# Fitting a Minibinder to a MaoC-like Protein

A surface that mixes exposed hydrophobic side chains with charged ones poses a chemical problem: a binder must cover the nonpolar groups without leaving nearby charges deprived of water or a partner. The target here, a MaoC-like protein, presents such a surface, largely on loops. All structures and binding effects described here are inferred by computation rather than observed.

Target sequence: MQQLVINSYDEFAAYLGKELGVSDWLPVDQERINKFADATLDPQWIHVDVERAKRESPYKSTIAHGYLTLSLLPYLWNQIIKVNNLEMMVNYGMDQMKFGQAVVTGSRIRLVAKLKDITNLRGICRAAIDFKIEIEGQRKPALQGIATFLYYFK

Starting 92-residue minibinder: MTAREIIREIKRRAGGKHPADAIIAVVKEFRDNPRLTGNVISLLQDIIRAIKAGDEEVEDNYFIMDFLLRSLAEFKNPRIASLAKEAVDLLN

Structure prediction before any mutation:
């Protein structure tokens, strides 16, 4: 996967309506799920109890929290794009978020991103990204929605 | 029994918590009560109809539906298992 390099608002805006890229595949393993469960105080058996999940879950395995999948978005986003000449970048918001297919532990996920909208608001670049998090070998995504980032160009 | 009715019942049993235990309980009731076989078949037929129609209630409750249907696909009753497997494929 080739990382898109953006050096200015005008370069970013040239991608309006276009695909920005696809991240590498990332395996979601039990260790990461367990750490996320601890951090978010969500140790439900379907995510962390390997033995019970094998017996009682129809997935025959633990599954990742939907929010873990969402929380990996910034990491996967950085694989797609590198934006230079910034004072800072911040997460602004999310819209139309829809959780989909369960991510069975050990599955690989990836981010697919398209530039939905982009605006220069007095030197602040507001970029809205239409995204999907895909699961290797599955038609239906784990997660989709619109992520908005603010880029403060120098 | 309809897709909408079972979704509401599972949510009621979940009581604001993650629905997995509520779904397991519902599935156990269906498995333990052969008198409900007709109801389960009717439910599966309604779920299939709802998926094909693009019913927003089914889409908005994807996790409940997927968990339930995959659980029903493991039933020994071949009509239930077959309908449930069809529904899983249609949903995904």
């Amino acid at each position: 996967m080739q990382q898109l390099v953006i050096n200015s608002y005008d370069e970013f805006a040239a991608y309006l309506g276009k695909e920005l890229g696809v991240s590498d595949w990332l395996p979601v393993d039990q260790e990461r799920i367990n750490k996320f469960a601890d951090a978010t105080l969500d140790p439900q058996w379907i995510h962390v109890d390997v033995e019970r999940a094998k017996r009682e879950s129809p997935y025959k395995s633990t599954i990742a929290h939907g929010y873990l999948t969402l929380s990996l978005l910034p990491y996967l986003w950085n694989q797609i794009i590198k934006v230079n000449n910034l004072e800072m970048m911040v997460n602004y918001g999310m819209d139309q978020m829809k959780f989909g297919q369960a991510v069975v532990t050990g599955s690989r996920i990836r981010l697919v991103a398209k530039l939905k909208d982009i605006t220069n608001l007095r030197g602040i670049c507001r970029a809205a990204i239409d995204f999907k998090i895909e699961i290797e070998g599955q038609r239906k995504p784990a997660l989709q929605g619109i992520a908005t980032f603010l880029y403060y160009f120098k | 029994m309809t897709a909408r009715e079972i979704i509401r019942e599972i949510k009621r049993r979940a009581g604001g918590k993650h629905p997995a235990d509520a779904i397991i309980a519902v599935v156990k009731e269906f498995r333990d009560n052969p008198r409900l076989t007709g109801n389960v078949i009717s439910l599966l037929q309604d779920i299939i109809r709802a998926i094909k129609a693009g019913d927003e209630e089914v889409e908005d409750n994807y996790f409940i539906m997927d968990f339930l249907l995959r659980s029903l696909a493991e039933f020994k009753n071949p009509r239930i298992a077959s309908l449930a497997k069809e529904a899983v494929d249609l949903l995904n």

The binder's helix 2 meets target Trp45 through Ala20, Asp21 and Ile24, while its helix 5 lies along target Pro58, Tyr59, Ile63, Gly100 and Gln101. Each round mutates the parent sequence, meaning the best binder so far. Residues belong to the binder unless assigned to the target.

## Round 1: H18D+F63W

His18, in a loop, rests against target Gln44 and Ile46, and Phe63, in helix 5, against target Ile63. For the H18D+F63W variant, predicted affinity holds about steady, and the parent sequence is kept.

Asp18 retains only target Gln44, while Trp63 trades target Ile63 for Ile46. The larger ring may compensate for the contact lost at position 18.

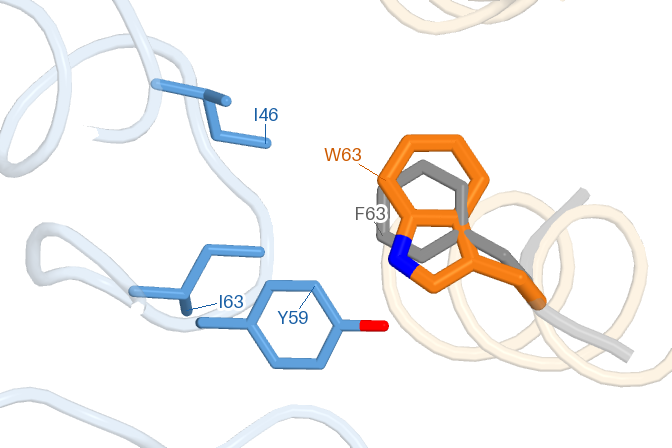
F63W with target Ile46, Tyr59 and Ile63, showing the old side chain in gray, the new in orange and target residues in blue. These views use one predicted model apiece and draw its polar contacts as dashes; some don't hold up in repeat predictions, and the text doesn't count them.

## Round 2: I24T+E59D

Ile24 lies against target Trp45, and Glu59, in helix 4, forms salt bridges with target Lys98 and Lys140. In a word, the prediction for I24T+E59D is worse, and neither mutation is kept.

No reliable bound structure emerges. Threonine offers the indole less nonpolar surface, and aspartate shortens the reach toward the lysines, so either could be responsible.

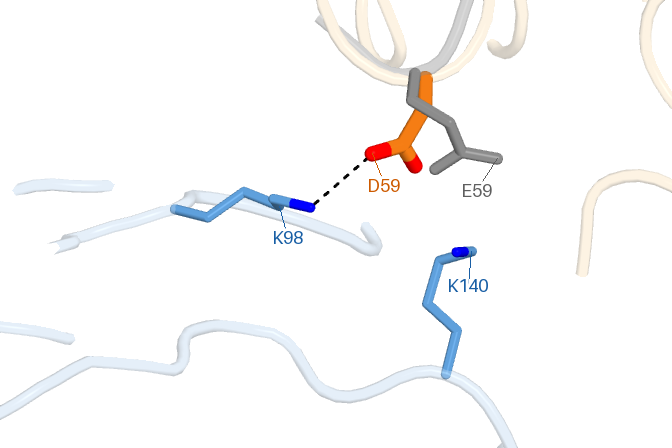
E59D with target Lys98 and Lys140.

## Round 3: D21L+L91D

Asp21 hydrogen-bonds to target Trp45 and pairs with target Arg52, whereas Leu91, in helix 6, only grazes target Lys140. With D21L+L91D, affinity is expected to decrease sharply, so the parent sequence stands.

The variant cannot be placed with confidence. Leucine cannot reproduce the carboxylate's polar bonds, which is a plausible cause, although aspartate at 91 may also unsettle its helix.

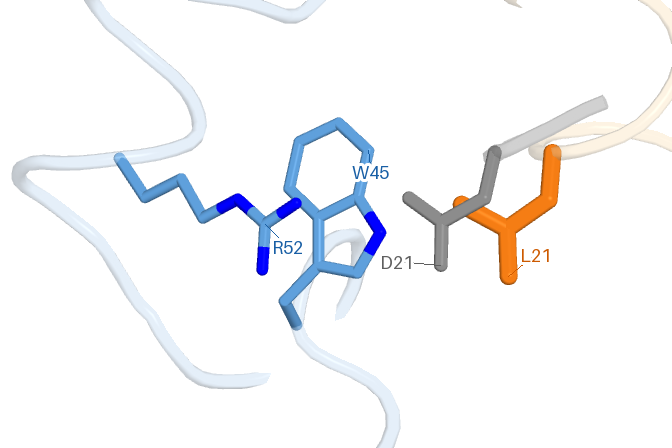
D21L with target Trp45 and Arg52.

## Round 4: H18T

His18, which contacts target Gln44 and Ile46, now changes alone. Versus the parent sequence, H18T is predicted to bind better, and it is carried forward.

Thr18 touches only target Gln44, and Asp89 loses a backbone hydrogen bond to target Arg139. These contacts do not explain the gain, though a compact polar side chain may suit the loop.

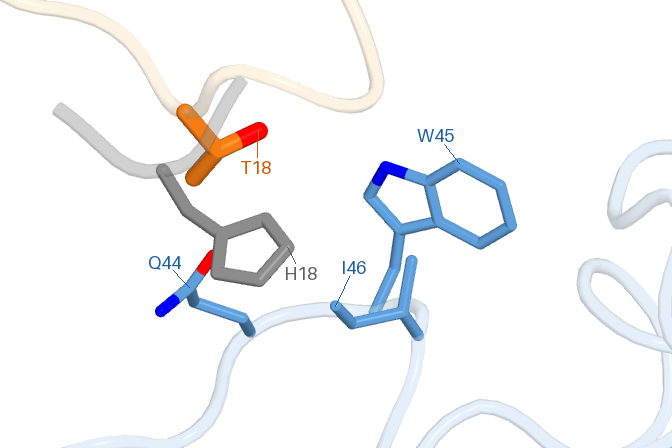
H18T with target Gln44, Trp45 and Ile46.

## Round 5: F67A

Phe67, in helix 5, sits against target Pro58. As long as F67A is included, the binder is expected to fall far short of the parent sequence, so phenylalanine stays.

The bound arrangement becomes uncertain. Aromatic rings pack favorably against proline, and alanine's methyl group probably leaves a gap in the interface.

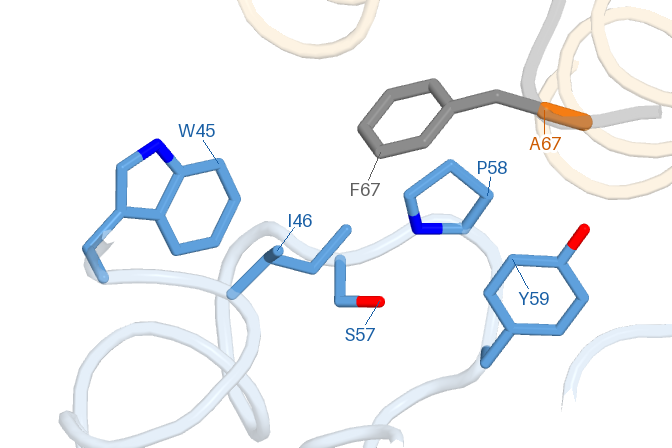
F67A with target Trp45, Ile46, Pro58 and Tyr59.

## Round 6: K52E+N92Q

Lys52, in helix 3, has no persistent target contact, and the terminal Asn92 brushes target Gln101, Arg139 and Lys140. The K52E+N92Q variant is predicted to associate more readily, and it becomes the parent sequence.

Glu52 remains off the interface, while Gln92 adds a light touch on target Gln138. Glu59 pairs with target Lys140 in place of Lys98, and Asp89 regains its backbone bond to target Arg139. Glutamine's extra reach may help, as may a more negative binder facing a basic site.

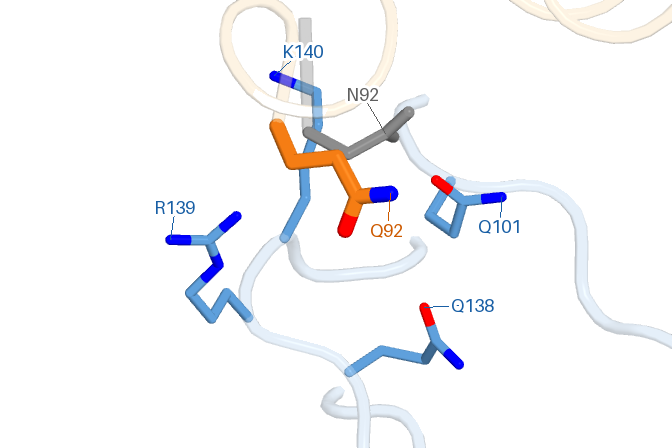
N92Q with target Gln101, Gln138, Arg139 and Lys140.

## Round 7: R70W+E74M

In helix 5, Arg70 lies across target Pro58 and Tyr59, and Glu74 forms a salt bridge with target Lys60. For the R70W+E74M variant, computed affinity declines steeply, and both mutations are dropped.

The complex has no dependable model. Methionine cannot form the salt bridge, and a rigid indole may not fit where flexible arginine does.

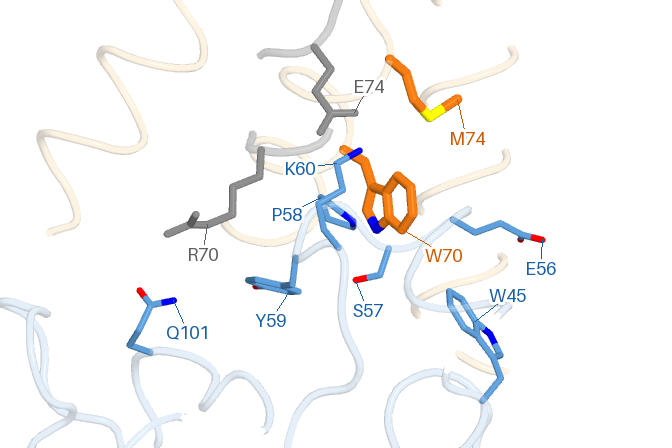
R70W+E74M laid onto the earlier design's pose, with target Pro58, Tyr59 and Lys60.

## Round 8: Y62L

Tyr62, in helix 5, covers target Gly100, Gln101 and Lys140, and hydrogen-bonds to that glutamine. In brief, predicted binding for Y62L is far worse, and tyrosine is retained.

Leu62 reaches only target Gly100. Backbone hydrogen bonds also shift: Leu91 gains one to target Lys140, and Gln92 replaces Asp89 at target Arg139. These apparently cannot make up for tyrosine's broad ring and hydrogen bond.

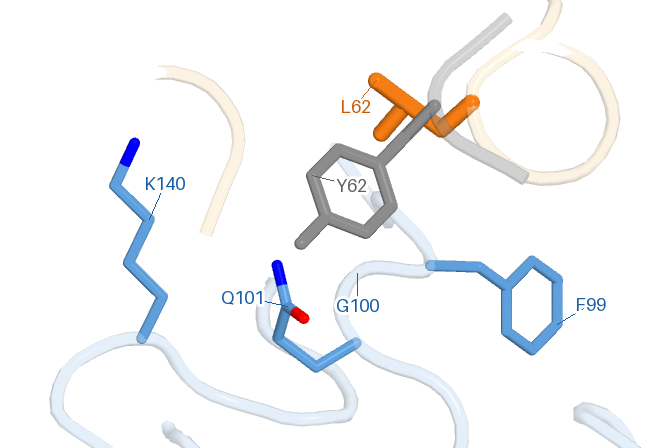
Y62L with target Phe99, Gly100, Gln101 and Lys140.

## Round 9: F63L

Phe63 makes a nonpolar contact with target Ile63. With F63L, affinity is predicted to decrease, and the parent sequence is unchanged.

Leu63 meets target Ala102 instead, and Asp66 loses its packing against target Tyr59. Since tryptophan is tolerated here alongside H18D, the position may favor a large aromatic group over hydrophobicity alone.

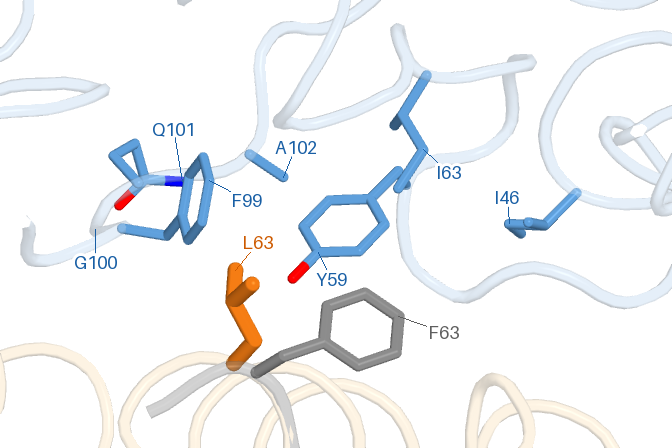
F63L with target Tyr59, Ile63 and Ala102.

## Round 10: D66H+F67W

Asp66, in helix 5, touches and hydrogen-bonds to target Tyr59, while Phe67 contacts target Pro58. Versus the parent sequence, D66H+F67W is modelled as binding far worse, and it is set aside.

His66 preserves aspartate's contacts, and Trp67 spreads over target Trp45, Ile46, Ser57, Pro58 and Tyr59. Glu59 recovers target Lys98, and Arg70 bonds to the backbone of target Pro58. The richer contacts do not account for the loss, which might reflect crowding or the missing negative charge.

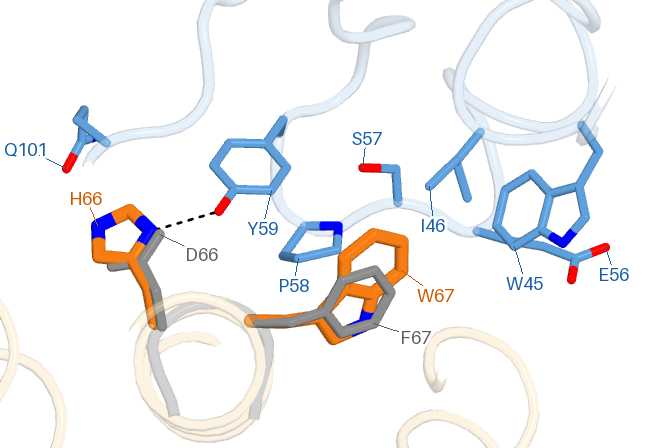
D66H+F67W with target Trp45, Ile46, Ser57, Pro58 and Tyr59.

## Round 11: I24G+Y62L

Ile24 adjoins target Trp45, and Tyr62 spans target Gly100, Gln101 and Lys140. As long as it carries I24G+Y62L, the binder is predicted to trail the parent sequence by a wide margin, so neither mutation is adopted.

Gly24 makes no lasting contact, and Leu62 again keeps only target Gly100. Phe63, Phe67 and Leu91 pick up contacts with target Ala102, Tyr59 and Lys140, respectively, while Asp89 releases target Arg139. Y62L is already very costly alone, leaving glycine's share unknown.

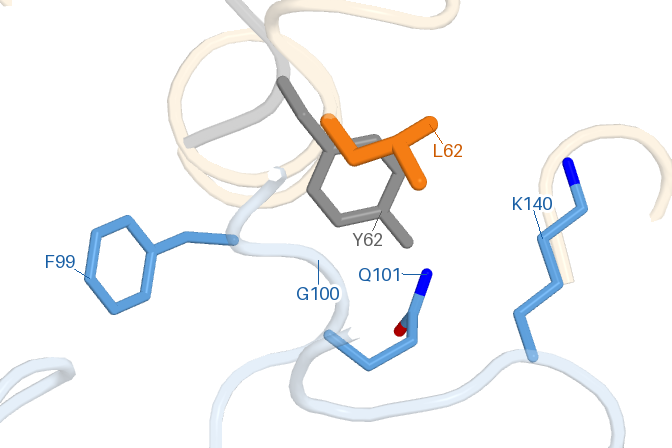
Y62L in the double mutant, with target Gly100, Gln101 and Lys140.

## Round 12: Y62W+Q92N

Tyr62 engages target Gly100, Gln101 and Lys140, while Gln92 skims target Gln101 and Gln138 through Lys140. The Y62W+Q92N variant is expected to associate far less readily than the parent sequence, and it is discarded.

No trustworthy binding geometry results. Tryptophan is bulkier than tyrosine and lacks its hydroxyl, but its effect cannot be separated from the terminal mutation.

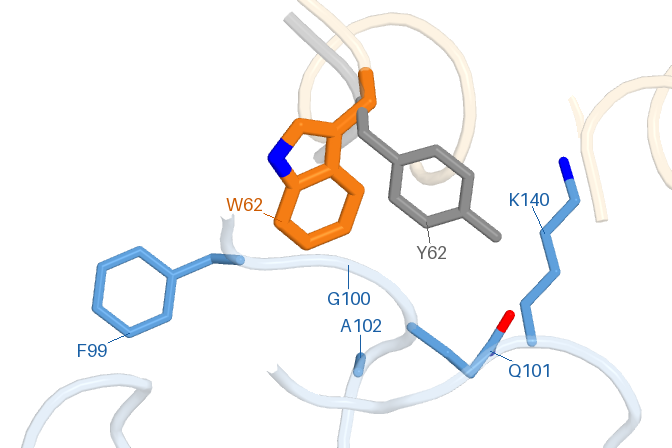
Y62W with target Gly100, Gln101, Ala102 and Lys140.

## Round 13: Q92N

Gln92, with its glancing contacts to target Gln101 and Gln138 through Lys140, is now shortened on its own. For the Q92N variant, predicted affinity declines sharply, so glutamine remains.

Asn92 no longer reaches target Gln138, Glu59 loses its salt bridge to target Lys140, and Asp66 its packing on target Tyr59. The cost may therefore be indirect. This result also means that the loss in round 12 cannot be assigned to Y62W.

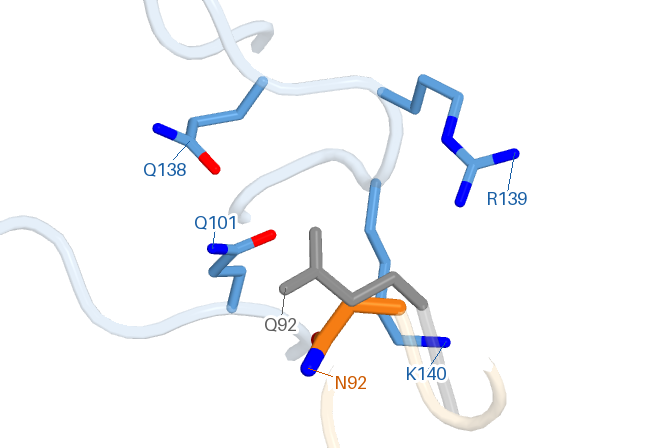
Q92N with target Gln101, Gln138, Arg139 and Lys140.

## Round 14: F67L

Phe67, the partner of target Pro58, is replaced with a branched aliphatic residue. Summed up, the binding prediction for F67L is far worse, and the parent sequence is kept.

As with alanine, the binder finds no well-defined position. Together, these single mutations suggest that the site needs the size or flat face of the phenyl ring.

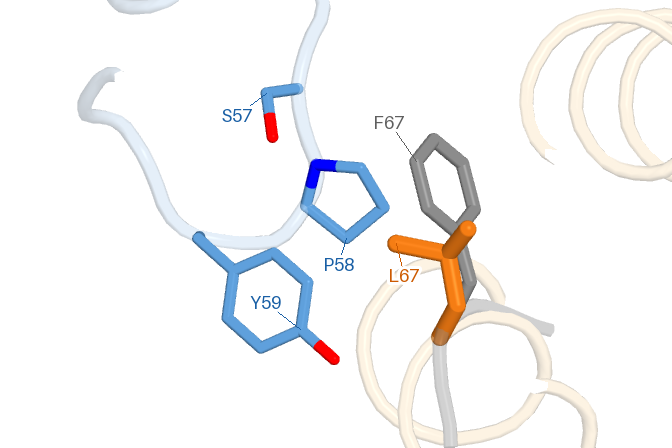
F67L with target Ser57, Pro58 and Tyr59.

## Round 15: Q45R+S71L

Gln45, in helix 3, makes no sustained target contact, and Ser71, in helix 5, just reaches target Pro58. With Q45R+S71L, affinity is predicted to increase, and the variant becomes the parent sequence.

Arg45 stays off the interface, Leu71 settles against target Pro58, and Asp89 loses its backbone bond to target Arg139. Better burial of the proline is a likely explanation, although arginine could also contribute.

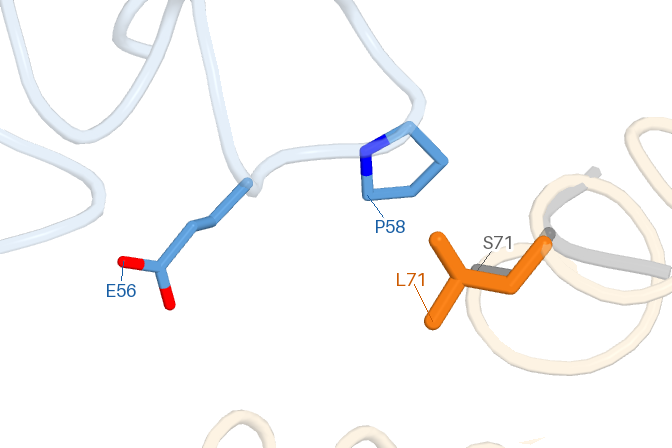
S71L with target Glu56 and Pro58.

## Round 16: E74Y

Glu74 pairs with the positive charge of target Lys60. Versus the parent sequence, E74Y is computed to bind far worse, so glutamate stays.

The variant's placement is unresolved. Tyrosine, like methionine in round 7, removes the negative charge, and this single mutation points more directly to the value of the salt bridge.

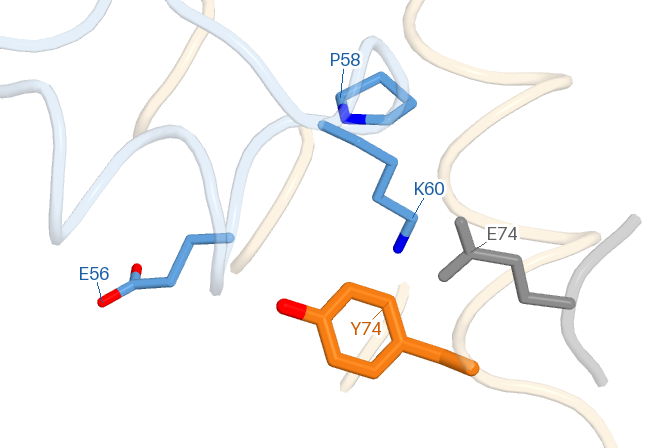
E74Y laid onto the earlier design's pose, with target Glu56, Pro58 and Lys60.

## Round 17: L71S+A87G

Leu71 covers target Pro58, while Ala87, in helix 6, has no stable target contact. As long as L71S+A87G is present, the binder is expected to underperform the parent sequence, and neither mutation is kept.

Ser71 scarcely meets the proline, and Gly87 remains off the interface. The result fits a packing role for leucine, but glycine may also weaken helix 6.

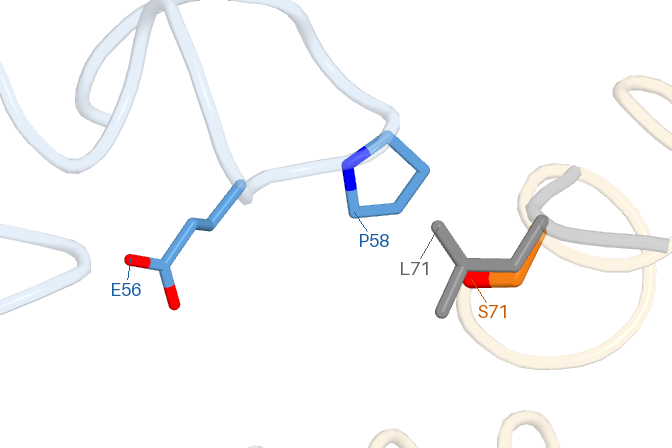
L71S with target Glu56 and Pro58.

## The resulting design: H18T+Q45R+K52E+S71L+N92Q

The best design is the one from round 15. It is predicted to bind far better than the starting sequence, and its interface is modelled with confidence.

Final sequence: MTAREIIREIKRRAGGKTPADAIIAVVKEFRDNPRLTGNVISLLRDIIRAIEAGDEEVEDNYFIMDFLLRLLAEFKNPRIASLAKEAVDLLQ

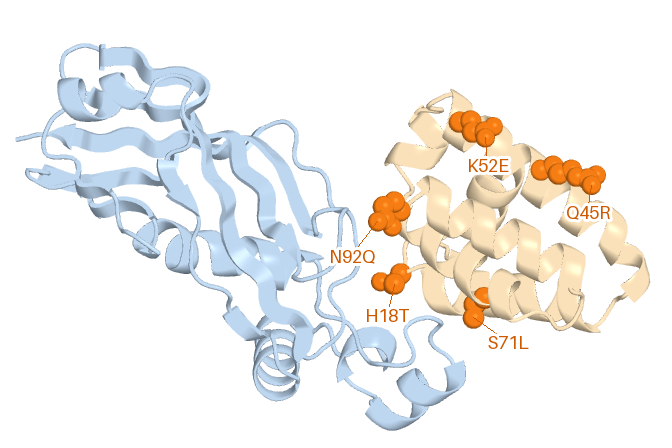
The whole final complex, with the target in pale blue, the binder in pale orange and side chains that differ from the start as orange spheres.

## What this target wants from a binder

The predictions favor an interface carried by helix 5, with tyrosine at 62 against target Gly100, Gln101 and Lys140, an aromatic ring at 63 near target Ile63, and phenylalanine at 67 on target Pro58 and Tyr59. Arg70 and Leu71 add cover around that proline, while Ala20 and Ile24 give target Trp45 a nonpolar surface.

The favored designs surround this packing with carboxylates: Asp21 for target Trp45 and Arg52, Glu59 for target Lys140, Asp66 for target Tyr59, and Glu74 for target Lys60. Of these, only Glu74 is tested alone. At the edges, the predictions prefer threonine at 18, which hydrogen-bonds to target Gln44 in the final model, and glutamine over asparagine at 92.

They argue against replacing the aromatic residues with leucine, trading paired charges for hydrophobic bulk, or assuming that added contacts mean tighter binding. New nonpolar surface looks most promising where it extends the existing patch, as at position 71, and leaves the salt bridges intact.